# An antibody Fv against serine/arginine repetitive matrix protein 1

The binder covers a largely helical face of serine/arginine repetitive matrix protein 1, where two exposed phenylalanines sit beside a short, acidic loop that carries a third. All structures and binding effects here are computational predictions, with no experimental measurements behind them.

Target sequence: MTKVNLEVIKPWITQRVTEILGFEDDVVIEFIFNQLEEKHPDSKMMQINLTGFLNGKNAREFMRDLWPLLLSAQDNIAGIPSAFLEQKKEEIKQRQIEQEKLASLKKIDDE

Starting binder: VH: QVQLQESGPGLVKPSQTLSLTCTVSAYSITGKGYWNWIRQHPGKGLEWIGYILGNGNTEYNPSLKSRVTISRDTSKNQFSLKLSSVTAADTAVYYCAREVSILIPGSWGQGTTLTVSS VL: DIQMTQSPSSLSASVGDRVTITCRASQNIINALAWYQQKPGKVPKPLIYSASTLQSGVPSRFSGSGSGTDFTLTISSLQPEDVATYFCHQVFDNSETFGAGTKLELK

Co-folded model of the target and the binder:
């Protein structure tokens, strides 16, 4: 995990845990961060460790969603999950589409 | 300041269902926190029973889970404990309590004594 | 259930003494442990959470240490107002077990 940029992933973790609990619990969130900062975090052991905080189903689903993000981040130079890179590219594309739509509407109104 | 107050029957016969209610003042139970039931047996320590979250999700102590239901009535700002098939072993002081974050207690009720006796 | 074994069960000490209270978990709970102070007829007061993080407003003479199974609460210089029962609480699993407590008294 030392190659992964955890600072980029931490906001996703915070949001997902807050959705599960219905509010932000800093103690639970910090517990997760500390486990990811271990030299050799184990996805199965981390899932077991989260069962008391999230219950068994939620812990399983949380790890199912988290672990691929971590693995894809290991595979690139930036240490960023592939899905976050694709999301950023899509946001830029949608911004350009909206700007073109606004420019087109302005031309119609001027006409 | 958040205030919690337990209410209930005081005495219940064996095999019946205990029903306790916690009334919360000055804060909404749909808000932040874990809304807990905790009990203390005579001469023993505290035992966690379970909690309900503001979103309605519950967690229960596995040793009690088959007999416990925690529910809420958001219109009355109350949450409740039902414990079925009670025995003398369920005689205790019952507390409701809010944890603001896990491990960080907030307000506790005064406690209400429940006795299970024929 | 995770068992929390707390020792000693009672303790007498003088003002100014260093006091050490321990909790042992029956399995690894990492740092999912809190220390509480409770005076008779009062609600528990949080001292330390996540094993070693001092709760806001708690005097700096209180400290927590440990990880895994062995945890320690230390009072560096006992004050008269520290007379109370102290207990640990784990939330690593759904049993959320409390220690039996340590009653601290003045000599």
């Amino acid at each position: 995990m030392t190659k992964v940029n955890l600072e980029v992933i931490k906001p996703w973790i915070t949001q997902r845990v807050t959705e599960i609990l219905g509010f932000e619990d800093d103690v639970v969130i910090e517990f997760i961060f500390n486990q990811l900062e271990e030299k050799h975090p184990d996805s199965k052991m981390m899932q077991i460790n989260l069962t008391g905080f999230l219950n068994g189903k939620n812990a399983r689903e949380f790890m199912r969603d988290l672990w691929p993000l971590l693995l894809s981040a290991q595979d690139n130079i930036a240490g960023i999950p592939s899905a976050f890179l694709e999301q950023k590219k899509e946001e830029i594309k949608q911004r350009q589409i909206e700007q073109e739509k606004l420019a087109s509407l302005k031309k119609i109104d001027d006409e | 300041q958040v205030q919690l107050q337990e209410s209930g029957p005081g005495l219940v016969k064996p095999s019946q269902t205990l029903s306790l209610t916690c009334t919360v003042s000055a804060y909404s139970i749909t808000g932040k926190g874990y809304w807990n039931w905790i009990r203390q047996h005579p001469g023993k320590g505290l035992e966690w029973i379970g909690y309900i979250l503001g979103n309605g999700n519950t967690e229960y102590n596995p040793s009690l889970k088959s007999r416990v239901t925690i529910s809420r009535d958001t219109s009355k700002n109350q949450f409740s404990l039902k414990l079925s098939s009670v025995t003398a072993a369920d005689t205790a002081v019952y507390y409701c309590a809010r944890e603001v974050s896990i491990l960080i207690p907030g307000s506790w009720g005064q406690g209400t004594t429940l006795t299970v006796s024929s | 259930d995770i068992q929390m074994t707390q020792s000693p069960s009672s303790l007498s000490a003088s003002v100014g003494d260093r006091v050490t209270i321990t909790c042992r978990a029956s399995q690894n709970i990492i740092n999912a442990l809190a220390w509480y102070q409770q005076k008779p007829g009062k609600v528990p007061k949080p001292l330390i959470y996540s094993a070693s993080t001092l709760q806001s407003g708690v005097p700096s003479r209180f400290s927590g240490s440990g990880s895994g199974t062995d945890f320690t609460l230390t009072i560096s210089s006992l004050q008269p107002e520290d007379v109370a029962t102290y207990f640990c609480h784990q939330v690593f699993d759904n049993s959320e077990t409390f220690g039996a407590g340590t009653k601290l008294e003045l000599k």

Binder residues are marked HC (heavy chain) or LC (light chain), and unmarked residues are the target's. Numbering is sequential along each chain. Each variant is built on and compared with the parent, the best design so far.

## The loop edge and the light-chain flank

HC N55, in CDR-H2, hydrogen-bonds to the backbone of I20 and L21. If the parent acquires HC N55M, which direction does binding move?

Result: Sharply downward, by prediction, and no reliable pose emerges. Methionine cannot donate those hydrogen bonds, so the exposed backbone at this helix end probably needs a polar partner.

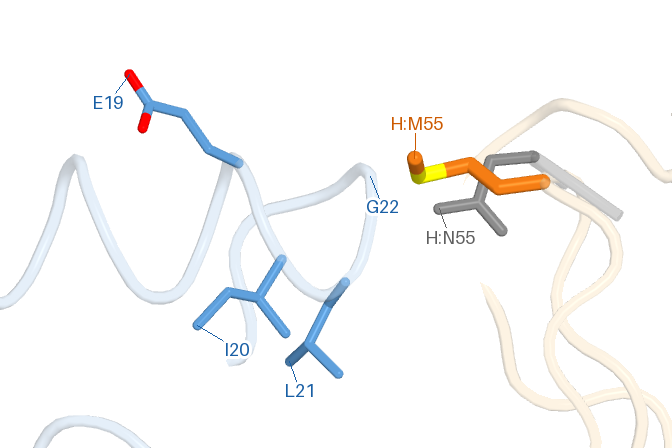
HC N55M beside E19, I20, L21 and G22, with the old side chain gray, the new one orange and target residues blue. The close-ups each come from a single predicted structure, whose polar contacts are dashed; some don't hold up in repeat predictions, and the text doesn't count them.

In CDR-L3, LC V91 packs against F53, while LC D93 and LC N94 graze G52. Does LC V91T + D93Y + N94Y cost any binding?

Result: No, predicted binding holds, and the parent stays. One tyrosine packs against G52 and the other forms a backbone hydrogen bond with it, but the threonine only skims F53. With smaller rearrangements elsewhere, gains and losses may cancel.

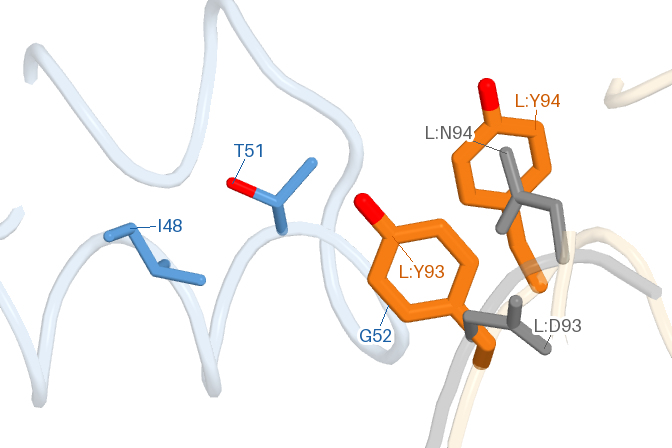
LC N94Y + D93Y near I48, T51 and G52.

HC S101, in CDR-H3, hydrogen-bonds to D25 and rests on V27. LC I30 and LC F92 both cover F31 and N49. How does binding shift, if at all, with HC S101T + LC I30G + LC F92Y?

Result: It is predicted to shift far downward, leaving the pose uncertain. Glycine removes a nonpolar side chain from F31, a plausible cause, though the three effects cannot be separated.

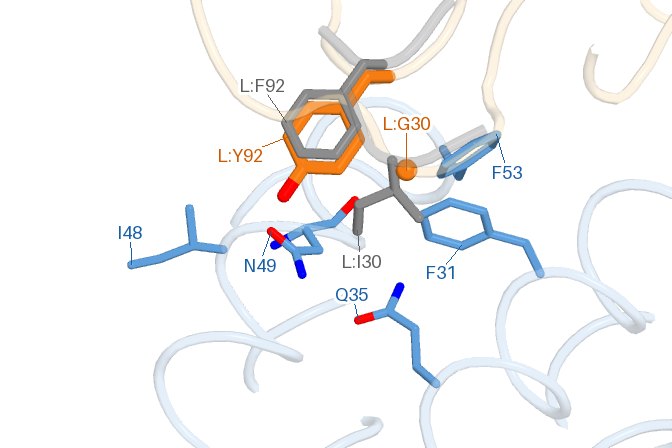
LC F92Y + I30G overlaid on the parent's pose, with F31, Q35, I48, N49 and F53.

LC N31, in CDR-L1, lightly touches F31 and N34. If LC N31I is made, does binding suffer?

Result: Yes, modelled binding suffers badly, and the binder finds no dependable placement. Such faint original contacts do not explain the loss. A branched, nonpolar residue may disturb the CDR's shape.

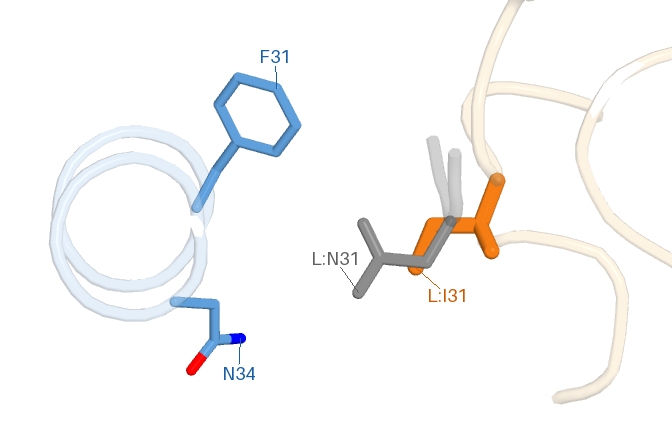
LC N31I next to F31 and N34.

## The heavy chain around F23 and D25

HC K32, in CDR-H1, lies against F23, HC N55 bonds to the I20 and L21 backbone, and LC S50 brushes V27. With HC K32M + HC N55W + LC S50D, which way does binding go?

Result: Steeply downward, most likely, with no trustworthy pose. Losing the asparagine again could be enough, although the new aspartate also brings negative charge toward an acidic region.

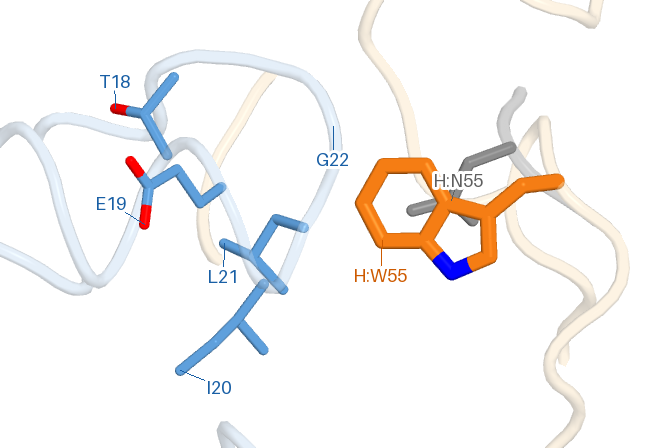
HC N55W overlaid on the parent's pose, beside T18 through G22.

HC Y34 packs against F23 and D25. It and HC S101 both hydrogen-bond to D25, while HC N55 holds the nearby backbone. Is there a cost to HC Y34K + N55L + S101R?

Result: Yes, computed binding falls, and the pose is unresolved. Positive charges might suit this acidic loop, but they apparently cannot offset changing three hydrogen-bonding residues at once.

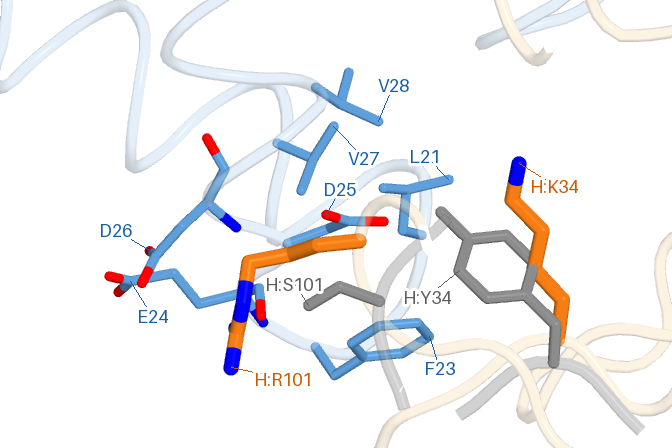
HC S101R + Y34K overlaid on the parent's pose, with L21 and F23 through V28.

HC K32 contacts F23, HC Y51 grazes F53, and LC F92 covers F31 and N49. What shift, if any, follows HC K32M + HC Y51V + LC F92Y?

Result: A large downward one is predicted, without a credible pose. The contacts single out no cause. Shrinking HC Y51 could remove support within the antibody.

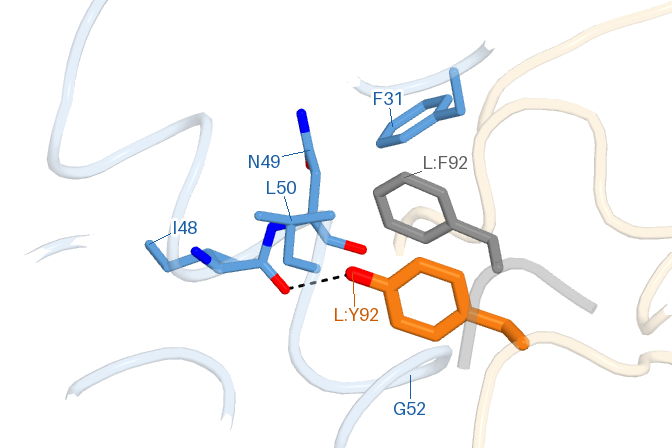
LC F92Y near F31, I48, N49, L50 and G52.

## The light chain over F31, G52 and F53

LC N94 makes only glancing contact with G52. Does binding suffer under LC N94L?

Result: No, it is predicted to improve, and this variant becomes the parent. Leucine packs onto G52, although LC F92 loses its packing against F31. Glycine has no side chain, so it probably leaves an accessible patch that a medium-sized nonpolar residue covers well.

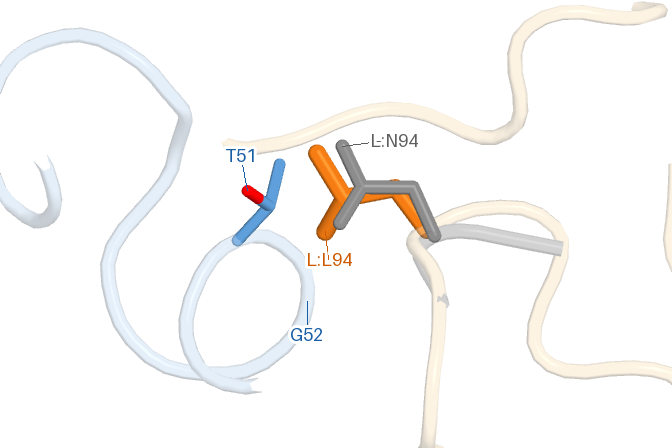
LC N94L beside T51 and G52.

LC A32, in CDR-L1, just reaches F53. Neither HC E99 nor LC E96 touches the target steadily. Which direction does HC E99K + LC A32L + LC E96Q take binding?

Result: Upward, most likely, and all three substitutions carry forward. The leucine packs against both F31 and F53, while the other two positions still make no lasting contact. Fuller packing may help, as may shedding negative charge opposite an acidic surface, but neither is tested alone.

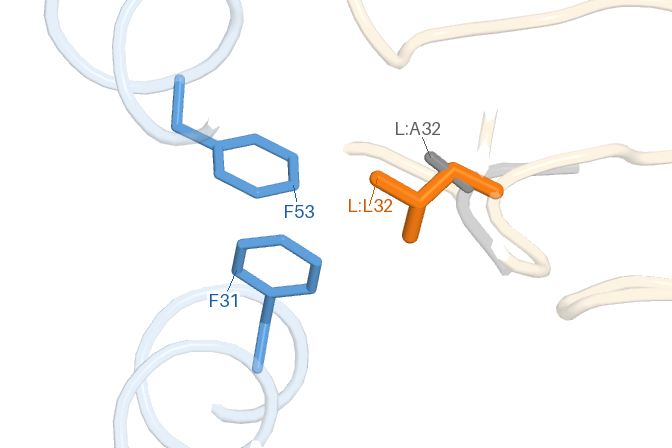
LC A32L with F31 and F53.

## The heavy chain from L21 to N55

HC L53, in CDR-H2, packs against L21. Does HC L53F cost any binding?

Result: Yes, some predicted binding is lost. The ring touches both L21 and F23, and HC L103 gains contact with F53. However, the hydrogen bonds from HC N55 to I20 and from HC S101 to D25 disappear, as does HC Y34's packing on D25. The extra bulk seems to displace its neighbours.

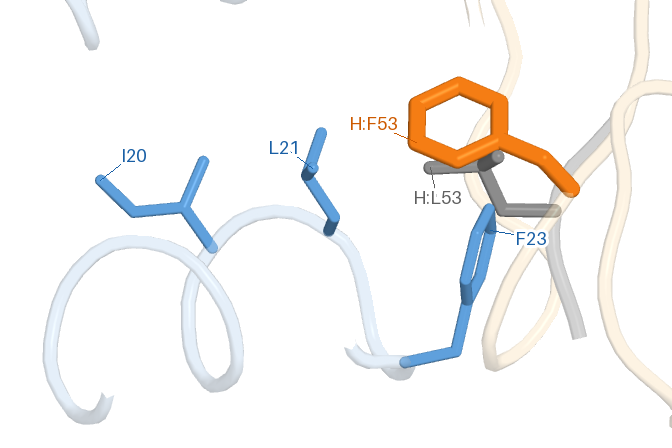
HC L53F among I20, L21 and F23.

HC G33 grazes F23, HC Y51 grazes F53, and HC E59 packs against and hydrogen-bonds to the target's N55. How does binding respond to HC G33E + Y51F + E59A?

Result: It shifts far downward in the model, with no settled pose. Alanine cannot keep the hydrogen bond, and the new glutamate adds bulk and negative charge near the acidic loop. Either could matter, as could the lost tyrosine hydroxyl.

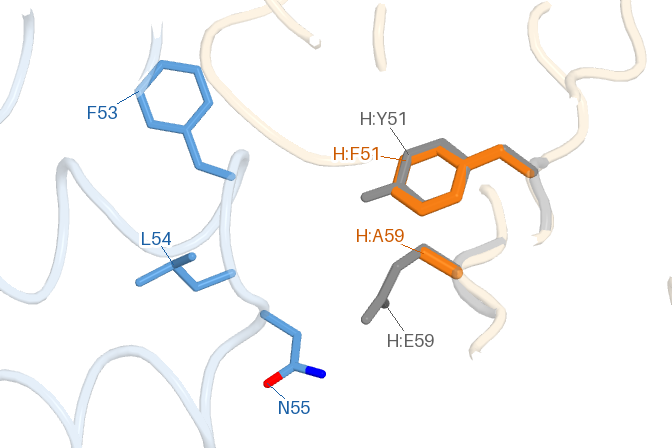
HC E59A + Y51F overlaid on the parent's pose, with target residues F53, L54 and N55.

HC K32 rests on F23 and LC I30 on F31. HC I102, in CDR-H3, packs against V27 and F53 while its backbone bonds to D25. If HC K32V + HC I102H + LC I30V is made, does binding suffer?

Result: Yes, it is expected to suffer. Both valines keep their partners. Histidine retains the D25 and F53 contacts and adds a hydrogen bond to the G52 backbone, and HC N55 gains one to L21. Yet packing is lost between HC position 102 and V27, and between LC L94 and G52, which may outweigh the new bonds.

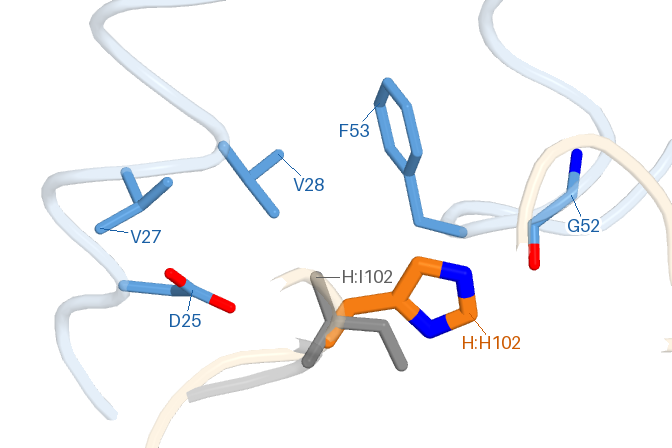
HC I102H with D25, V27, V28, G52 and F53.

HC K32 packs against F23, HC V100 skims it, and HC L53 sits on L21. Where does binding move if the parent acquires HC K32F + L53I + V100W?

Result: Far downward, by prediction, and the binder's placement becomes unreliable. Two new aromatic side chains may overcrowd F23, though the changed branching opposite L21 could also contribute.

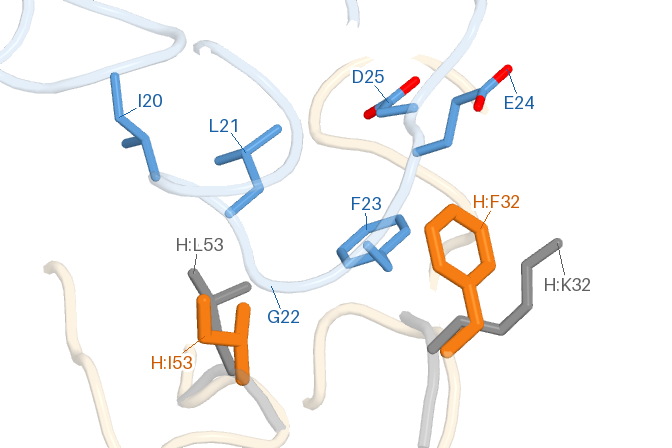
HC K32F + L53I overlaid on the parent's pose, along I20 through D25.

## CDR-H3 and CDR-L3 across the site

HC S101 hydrogen-bonds to D25, LC L32 covers F31 and F53, and LC F92 packs against N49. Does HC S101R + LC L32I + LC F92Y cost any binding?

Result: No, it gains predicted binding and becomes the parent. Arginine gives up the D25 bond but forms a salt bridge with D26 and lies along D26 and V27. Isoleucine keeps both phenylalanine contacts. Tyrosine adds a hydrogen bond to N49 and a backbone one to G52. Nearby, HC Y34, LC Y49 and LC V91 gain packing against L21, V27 and F53, respectively.

The polar pairings plausibly help, but the credit is shared. HC S101R and LC F92Y both appear in earlier losing variants, so their value may depend on the surrounding residues.

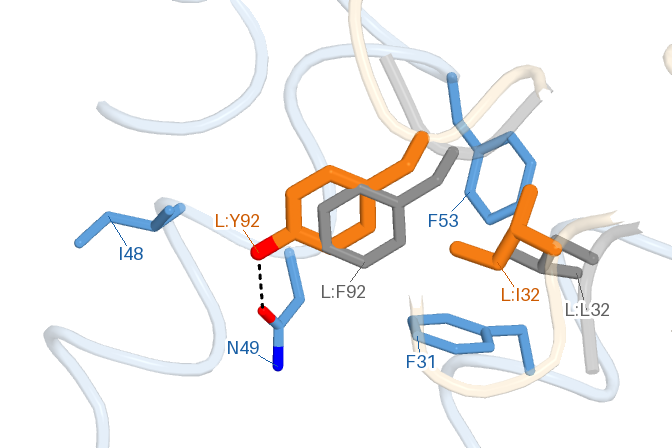
LC F92Y + L32I with F31, I48, N49 and F53.

HC G33 brushes F23. HC Y34 packs against L21, F23 and D25 and hydrogen-bonds to D25. HC I102 contacts F53 and bonds to D25 through its backbone. How does binding shift with HC G33S + Y34A + I102M?

Result: A steep fall is predicted, and no convincing pose remains. Losing the tyrosine's ring and hydroxyl is the likeliest cause, though it is not isolated.

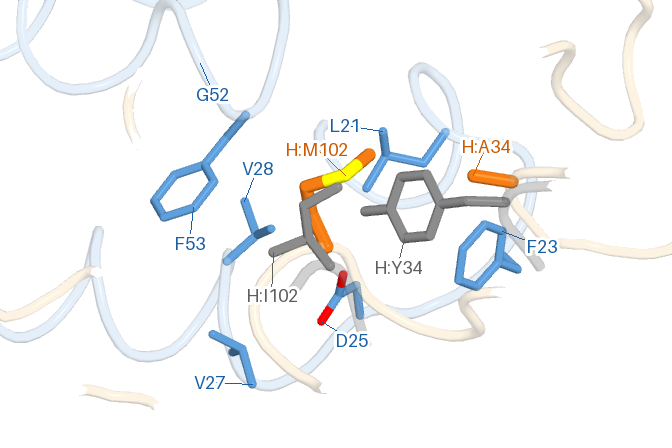
HC I102M + Y34A overlaid on the parent's pose, with L21, F23, D25, V27, V28, G52 and F53.

HC V100 lightly touches F23, E24 and D25. LC V91 packs against F53, and LC L94 against G52 and N55. Does binding suffer with HC V100Y + LC V91P + LC L94W?

Result: Yes, severely in the model, which leaves the pose in doubt. Proline may distort CDR-L3, and the two large rings may not fit.

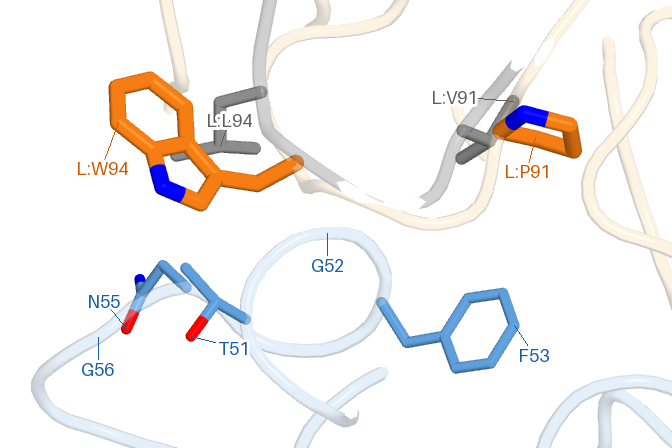
LC L94W + V91P overlaid on the parent's pose, with T51, G52, F53, N55 and G56.

## The assembled interface

The best design carries HC E99K + HC S101R + LC A32I + LC F92Y + LC N94L + LC E96Q. It is predicted to bind far better than the start, with a confidently modelled interface.

Final binder: VH: QVQLQESGPGLVKPSQTLSLTCTVSAYSITGKGYWNWIRQHPGKGLEWIGYILGNGNTEYNPSLKSRVTISRDTSKNQFSLKLSSVTAADTAVYYCARKVRILIPGSWGQGTTLTVSS VL: DIQMTQSPSSLSASVGDRVTITCRASQNIINILAWYQQKPGKVPKPLIYSASTLQSGVPSRFSGSGSGTDFTLTISSLQPEDVATYFCHQVYDLSQTFGAGTKLELK

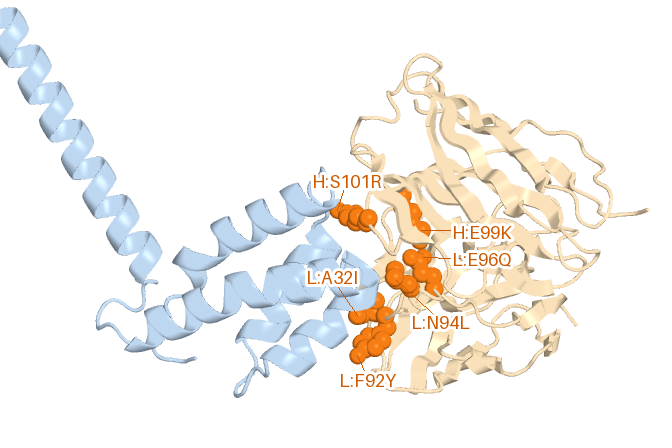
The whole final complex, with the target pale blue, the binder pale orange and side chains that differ from the start as orange spheres.

## What this target wants

The predictions favor medium-sized nonpolar side chains over F31, G52 and F53, supplied by LC I30, LC I32, LC V91, LC L94 and HC I102. Of these, only the leucine at LC position 94 is shown to help on its own. Beside them, LC Y92 offers N49 both a ring and a hydrogen bond, and LC Y49 covers V27.

Around the acidic loop, the predictions favor precise polar partners: HC N55 for the I20 backbone, HC Y34 and the HC I102 backbone for D25, and a positive HC R101 for D26. HC L53 fits against L21, HC K32 lies along F23, and HC E59 hydrogen-bonds to the target's N55.

They argue against nonpolar replacements for HC N55, isoleucine at LC position 31 and phenylalanine at HC position 53. Less certainly, since the evidence comes from combined substitutions, they discourage removing HC Y34 or crowding F23 with large rings.